# Changing an antibody Fv against a DUF721 protein

The target is a DUF721 domain-containing protein from Desulfobacterales, possibly a single domain of it: MDHIKSIVQDVLKKYSAANKSDIFEICNIWESVVGKTIAQDSRPWKLKGNALEVRVSNASWTQQLTFLKADIIQKLNDRIGEKSIENIRFSVGHIPESS

The starting antibody Fv is: VH: QVQLQQSGAELVRPGTSVKVSCKASGYTFTYYSIQWIKQRPGQGLEWIGVILPSSGNTDYNANFKGKATLTADKSSSIVYMQLSSLTSDDSAVYFCARFDIEETYAFDYWGQGTTLTVSS VL: DVVMTQTPLSLPVSLGDQASISCSSSQSLLDDYRKRRFHWYLQKPGQSPKLLIYKVSNRASGVPDRFSGSGSGTYFTLKISRVEAEDLGVYFCSQPKVIGSTFGGGTKLEIK

A model of the two together, with the target as the first chain:
Amino acid sequence: MDHIKSIVQDVLKKYSAANKSDIFEICNIWESVVGKTIAQDSRPWKLKGNALEVRVSNASWTQQLTFLKADIIQKLNDRIGEKSIENIRFSVGHIPESS
Amino acid sequence: QVQLQQSGAELVRPGTSVKVSCKASGYTFTYYSIQWIKQRPGQGLEWIGVILPSSGNTDYNANFKGKATLTADKSSSIVYMQLSSLTSDDSAVYFCARFDIEETYAFDYWGQGTTLTVSS
Amino acid sequence: DVVMTQTPLSLPVSLGDQASISCSSSQSLLDDYRKRRFHWYLQKPGQSPKLLIYKVSNRASGVPDRFSGSGSGTYFTLKISRVEAEDLGVYFCSQPKVIGSTFGGGTKLEIK
């Protein structure tokens, strides 16, 4: 617990731009928005302006999550408490295991 | 409790259209997709399409493009499926179902079904 | 498209028997198997389908523990340790997707 909090504080300090702190908040809530099944194959990794970049494990997930995009954006913004995300872009790539 | 209540059985003539309703209650209507499944007598289950009530976005099985049209009324929590240019092949039971992405990743609640009979 | 093939198509049983229903896919579900994206539904006579087993082996709410699910590769099995009258109906396997879920053809569990 204390080690994890220290790592988070160090990362926030290192990325002291406001937009970079937003990506860590989004990562923390991602699974609660999309569920465990989708989160096993998707991961937010970059917030560029108001566009969230999400890495997915394959092109099938790109299609499915694009269909859900507007709902995901709304749920994320509701949890954040402001309309900070306006779009999501998906890219296929490796999803690091974190479970 | 979560409930999907479908409109009643329909007996219609070939070449006409019909509109089936699915009223959702007991949950936040805009948080879940509603999807439609066809079951012909003695046959399995066939996925028709999906609607997101929040945005009205839809997607369809290729076999049902041009046949089925899904719409949603957020104020009444009702999804509609219109079937057009009806033939005897459209005679079936039609189910609406909710898809839960958060926990089960499955159709966790189903309507009771609407029987459609297309008779000359 | 992934074709889900169920065997047997009809399974006559006596009450109290053990029953086993199988489902195989036309394409590899290896990634889906590792992520456990496979379900079973039961449609009792005159009713709509209801979720029975989700993510290979998890029983849905209210499903008795005589039902168990398992799977390996492209092959999945549903077992009923002691069949009761309320278990009769048609069992469907399913590969879930947000867009385009697929279903097996069904296995009818019926009395001899």

The site is mostly helical. On one stretch of the target, T37, I38 and D41 meet CDR-H3 and the light chain. On another, W61, Q64, F67 and L68 offer a largely nonpolar surface to CDR-H2, CDR-H3 and CDR-L3, with the charged D71 and K75 farther along.

Binder residues carry the label VH or VL, and unlabelled residues belong to the target. Numbering is sequential along each chain. All structures and binding effects here are computational predictions, with no experimental measurement behind them. Each candidate is made from, and compared with, the best design so far, called the parent.

## VH Y105N

Q: What happens when VH Y105N puts a small amide in place of a CDR-H3 ring?

A: Computed binding goes down sharply, and the starting design remains the parent. VH Y105 rests against T37, I38 and W61 and hydrogen-bonds to Q64, bridging both stretches of the site. With asparagine, the Fv cannot be placed reliably on the target. A short polar side chain probably cannot cover the surface that the ring does.

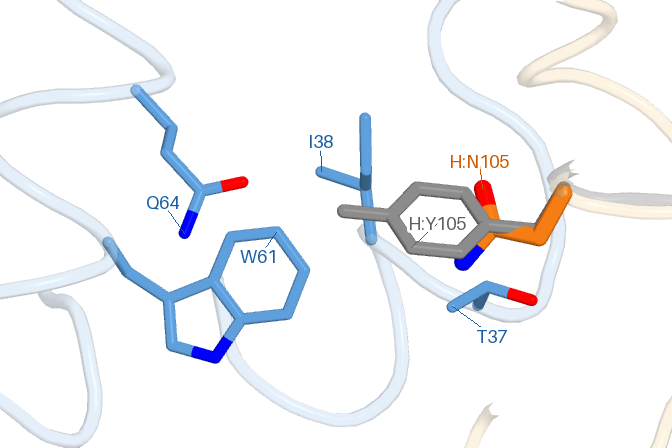
VH Y105N is overlaid on the parent's pose near T37, I38, W61 and Q64, with the old side chain gray, the new one orange and target residues blue. Dashes in these pictures mark polar contacts in a single prediction; the text follows the consensus of the predictions, so the two can differ.

## VH Y31F/Y105F

Q: How does VH Y31F/Y105F fare, with a hydroxyl removed in both CDR-H1 and CDR-H3?

A: The pair is expected to enhance affinity greatly, and this candidate becomes the parent. VH F105 keeps the packing against T37, I38 and W61 but gives up the hydrogen bond to Q64. VH Y31 lay against K75 and made a backbone hydrogen bond to it, whereas VH F31 has no lasting contact. VH I101 also loses touch with V34, and VL V98 with F67.

These losses do not explain the gain. A ring without a hydroxyl may be cheaper to bury, but the changes arrive together and neither can be credited alone.

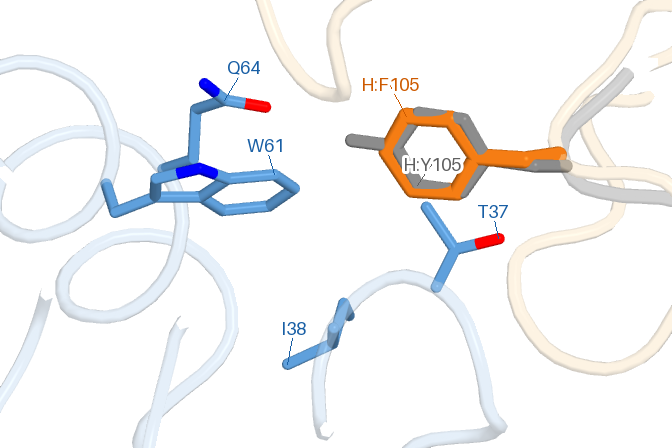
VH Y105F is shown with T37, I38, W61 and Q64.

## VH N57M/T58K

Q: What does VH N57M/T58K do in CDR-H2?

A: It is predicted to be strongly deleterious and is dropped. In the parent, VH N57 leans on F67 and hydrogen-bonds to its backbone, while VH T58 only grazes that residue. The candidate has no dependable pose. Methionine lacks the amide of asparagine, which suggests one cause, although the new lysine could also be responsible.

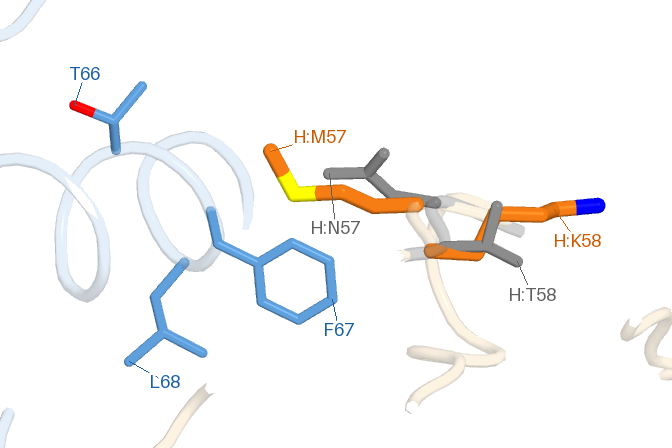
VH N57M/T58K is overlaid on the parent's pose beside T66, F67 and L68.

## VH F105L

Q: How does an aliphatic side chain compare with the ring in VH F105L?

A: It is far inferior by the score, so phenylalanine stays. VH L105 still reaches T37 but no longer meets I38 or W61. Hydrophobicity alone seems insufficient here: leucine lacks the broad, flat face that can span these residues and lie against a tryptophan.

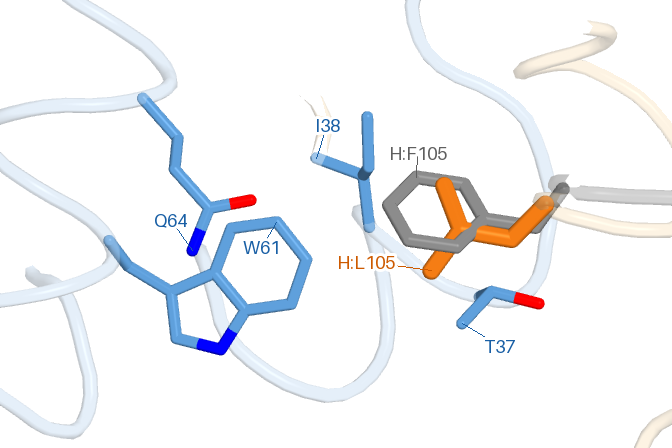
VH F105L is shown with T37, I38, W61 and Q64.

## VL Y33R

Q: What comes of adding a positive charge to CDR-L1 with VL Y33R?

A: The change is predicted to be neutral and is not carried forward. VL Y33 only brushes E97. Arginine could in principle pair with that glutamate, but it forms no persistent contact with the target. At an exposed edge, a flexible charged side chain may be just as well off in water.

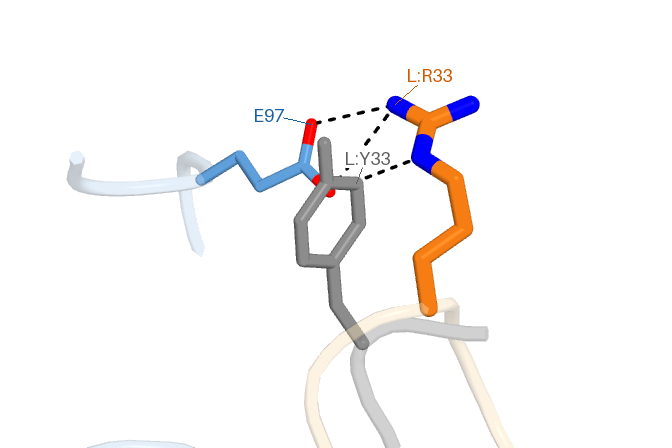
VL Y33R is shown with E97.

## VH F105I

Q: What is the effect of a side chain that branches near the backbone, as in VH F105I?

A: Computed binding drops steeply, and the parent stands. The phenylalanine's packing against T37, I38 and W61 gives way to a complex with no well-defined pose. Isoleucine is nonpolar but short and bulky at its base, so like leucine it probably cannot fill the space of the ring.

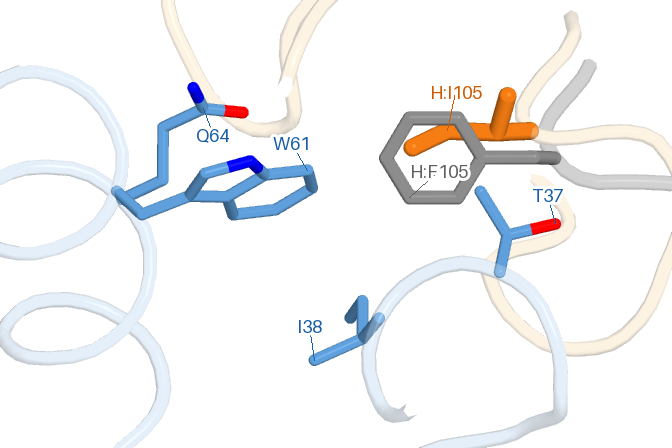
VH F105I is shown with T37, I38, W61 and Q64.

## VH S54G

Q: What follows when VH S54G removes a CDR-H2 side chain?

A: Computed binding stays about level, and the parent keeps its serine. The hydrogen bond from VH S54 to D71 disappears, and glycine makes no regular contact. Elsewhere, VL K35 gains a hydrogen bond to the backbone of Q40, and VL V98 regains F67. Either the bond to D71 is worth little, as is common where water competes, or these gains offset it.

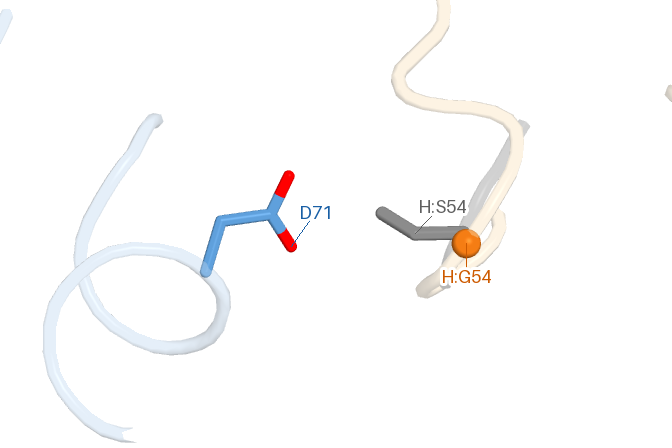
VH S54G is shown with D71.

## VH S54T/F105Y

Q: How does VH S54T/F105Y do, adding a methyl group in CDR-H2 and restoring the CDR-H3 tyrosine?

A: This pair is expected to reduce affinity substantially and is set aside. VH Y105 keeps the packing on T37, I38 and W61 and recovers the hydrogen bond to Q64. VH T54, however, loses the bond to D71 and only skims D71 and Q74, while VH N57 loses its bond to the F67 backbone.

Since glycine is tolerated at VH 54, losing the D71 bond is an unlikely explanation by itself. Threonine's branch may disturb the loop, the tyrosine hydroxyl may be costly to bury, or both.

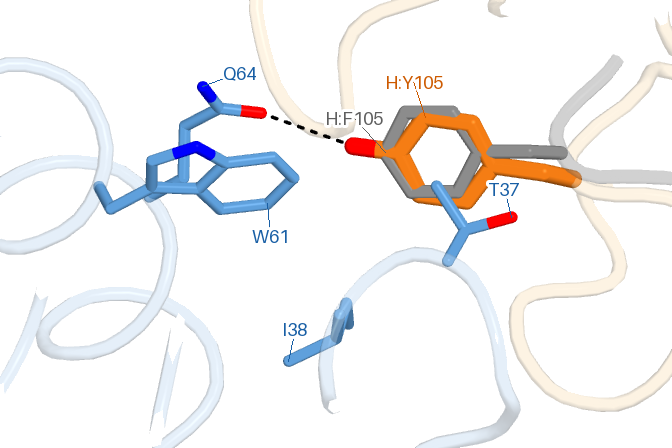
VH F105Y is shown with T37, I38, W61 and Q64.

## VH I101E/VL Y33I

Q: What happens with VH I101E/VL Y33I, an acid in CDR-H3 and an aliphatic residue in CDR-L1?

A: Computed binding goes down, and neither change is kept. VH I101 packs against I38, whereas VH E101 lies against L68 instead. Its neighbour VH E102 loses a salt bridge with K75, though VL V98 picks up F67. VL I33 gives up the faint contact with E97.

A carboxylate among nonpolar residues is the likelier cause, since arginine at VL 33 made little difference, but the changes are not tested separately.

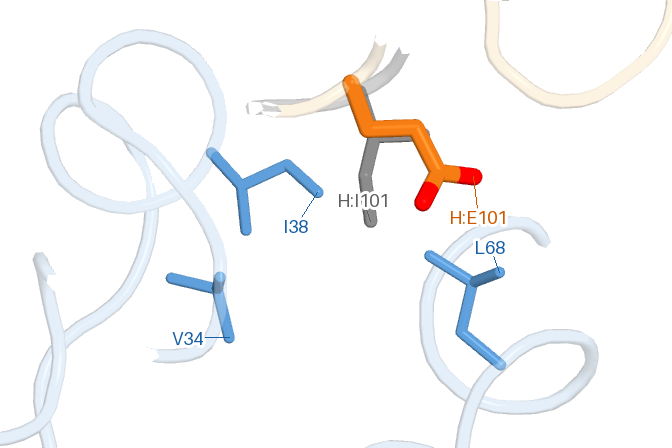
VH I101E is shown with V34, I38 and L68.

## VH L52F

Q: How does the interface respond to a larger hydrophobic residue in VH L52F?

A: The candidate is much inferior by the score, and leucine is retained. VH F52 still packs against F67 and L68 and now reaches D71 as well. Meanwhile, VH S54 loses its hydrogen bond to D71 and VH D59 comes away from F67. The ring probably crowds a space that leucine already fills, so its wider reach costs the neighbours their fit.

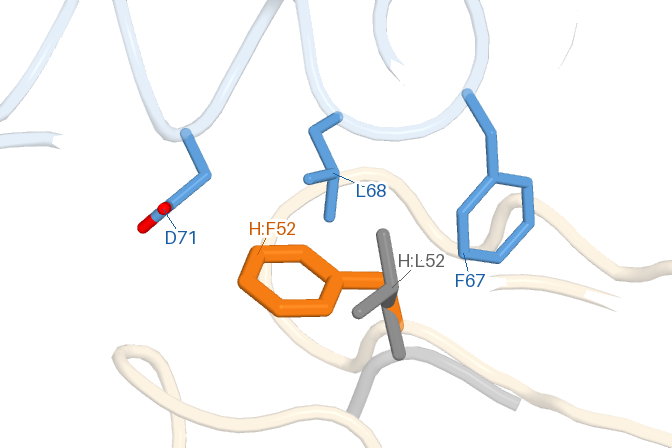
VH L52F is shown with F67, L68 and D71.

## VH L52G/I101K

Q: What results from VH L52G/I101K, which alters both CDR-H2 and CDR-H3?

A: The combination is predicted to be highly deleterious, leaving the parent in place. VH L52 covers F67 and L68, and VH I101 covers I38, but the candidate settles into no reliable pose. Glycine would leave a gap, and lysine would bring a charge to a nonpolar patch. Either could account for the result.

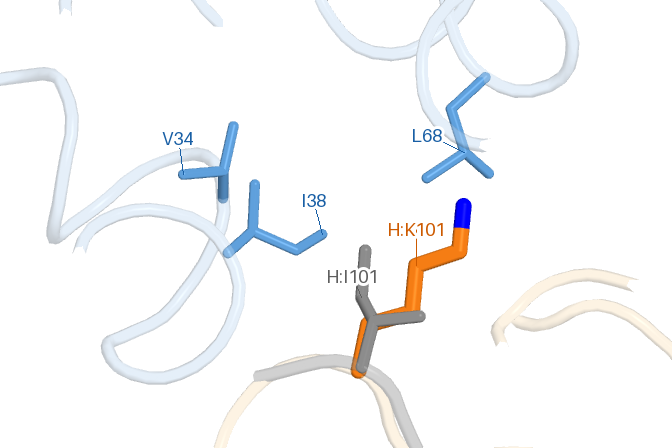
VH L52G/I101K is overlaid on the parent's pose near V34, I38 and L68.

## VL Y33F

Q: What does removing a hydroxyl in CDR-L1 do in VL Y33F?

A: Expected affinity is essentially unchanged, so the tyrosine stays. Its glancing contact with E97 is gone, and VL F33 finds no stable partner. With arginine and phenylalanine both neutral, this position appears to contribute little to the interface.

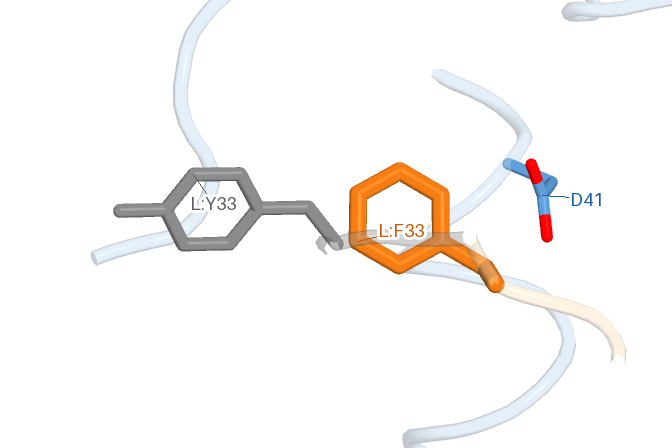
VL Y33F is shown near D41, with the parent overlaid on the candidate's pose.

## VH N57E/VL V98N

Q: How does VH N57E/VL V98N fare, changing CDR-H2 and CDR-L3 together?

A: Computed binding falls a long way, and the candidate is discarded. In the parent, VH N57 holds F67, while VL V98 packs against Q64 and L68 and makes a backbone hydrogen bond to Q64.

The candidate docks in a different pose. VH E57 now touches F24 and forms a salt bridge with R43, and VL N98 lies against A17 and K20 with backbone hydrogen bonds to S21. These new contacts do not make up for the old arrangement. Glutamate cannot donate the hydrogen bond that an amide can, and asparagine suits L68 less well than valine, so either change might unseat the Fv.

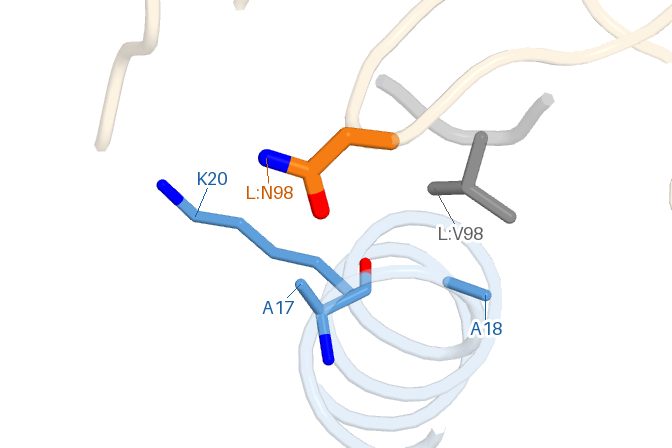
VL V98N is shown near A17, A18 and K20, with the parent overlaid on the candidate's pose.

## VH F105M

Q: How does a long, flexible side chain compare with the ring in VH F105M?

A: It is expected to reduce affinity markedly and is not adopted. VH M105 reaches T37 and W61 but misses I38. Of the residues tried here, only phenylalanine and tyrosine span the whole patch, which points to the size and shape of the ring as the important features.

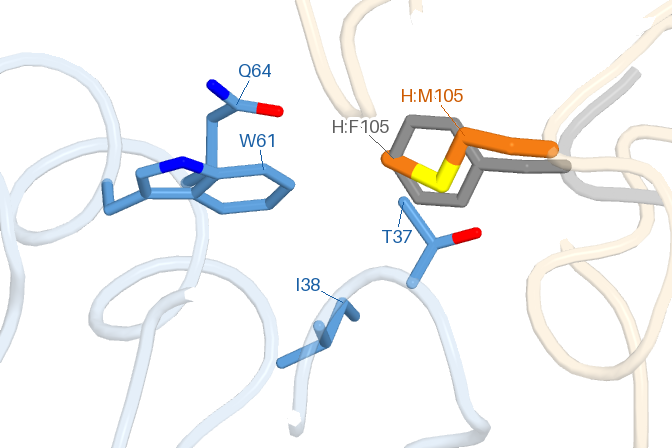
VH F105M is shown with T37, I38, W61 and Q64.

## VH E102Y

Q: What happens when VH E102Y exchanges a CDR-H3 acid for an aromatic residue?

A: The change is predicted to be beneficial, and this candidate becomes the parent. VH E102 formed a salt bridge with K75. VH Y102 keeps hold of K75 through a hydrogen bond and adds a backbone-to-backbone hydrogen bond with K36. Alongside it, VH I101 regains V34, and VH E103 packs against K36 and forms a salt bridge with it. Tyrosine seems to seat the loop more closely against the target, outweighing the charge pair it gives up.

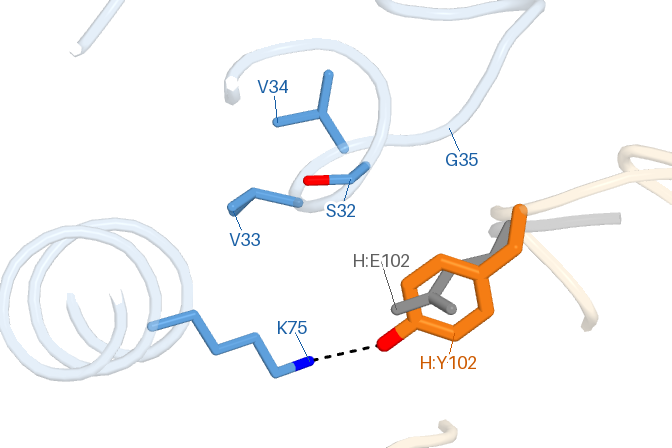
VH E102Y is shown with S32, V33, V34, G35 and K75.

## The resulting design

The best design overall carries VH Y31F/E102Y/Y105F. It is far superior to the start by the score, and its interface is predicted with confidence.

Its sequence is: VH: QVQLQQSGAELVRPGTSVKVSCKASGYTFTFYSIQWIKQRPGQGLEWIGVILPSSGNTDYNANFKGKATLTADKSSSIVYMQLSSLTSDDSAVYFCARFDIYETFAFDYWGQGTTLTVSS VL: DVVMTQTPLSLPVSLGDQASISCSSSQSLLDDYRKRRFHWYLQKPGQSPKLLIYKVSNRASGVPDRFSGSGSGTYFTLKISRVEAEDLGVYFCSQPKVIGSTFGGGTKLEIK

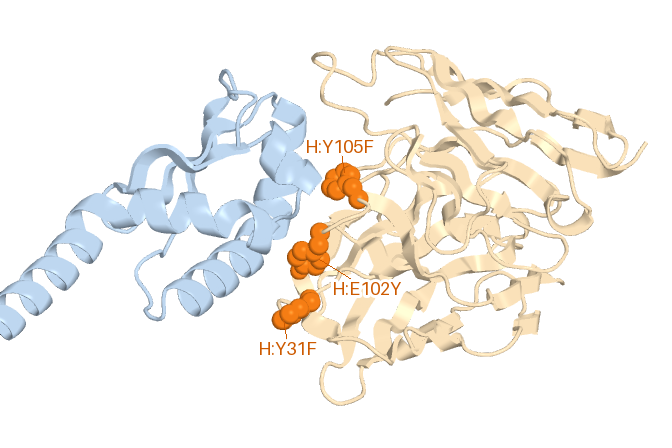
The final complex has the target in pale blue, the binder in pale orange and the side chains that differ from the start as orange spheres.

## What this target wants from a binder

The predictions favor an aromatic ring at VH 105, spanning T37, I38 and W61. The best design has phenylalanine there, though its advantage over tyrosine is never isolated. Asparagine, leucine, isoleucine and methionine are all strongly disfavored.

Around F67 and L68, the predictions favor nonpolar side chains of moderate size, notably leucine at VH 52, supported by VH V50, VL V98 and VL I99. Asparagine at VH 57 supplies a hydrogen bond to the F67 backbone, and isoleucine at VH 101 covers V34 and I38. The evidence for VH 57, VH 101 and VL 98 comes only from paired changes.

At the polar rim, tyrosine is preferred to glutamate at VH 102, where it links K36 and K75. In the final model, VH E103 pairs with K36, VL K35 and VL R37 pair with D41, and VL K55 hydrogen-bonds to T37, although these positions are not varied. VL 33 tolerates arginine or phenylalanine and VH 54 tolerates glycine, without predicted gain.

The predictions argue against losing the ring at VH 105, enlarging VH 52 to phenylalanine and, less certainly, placing a charge at VH 57 or VH 101.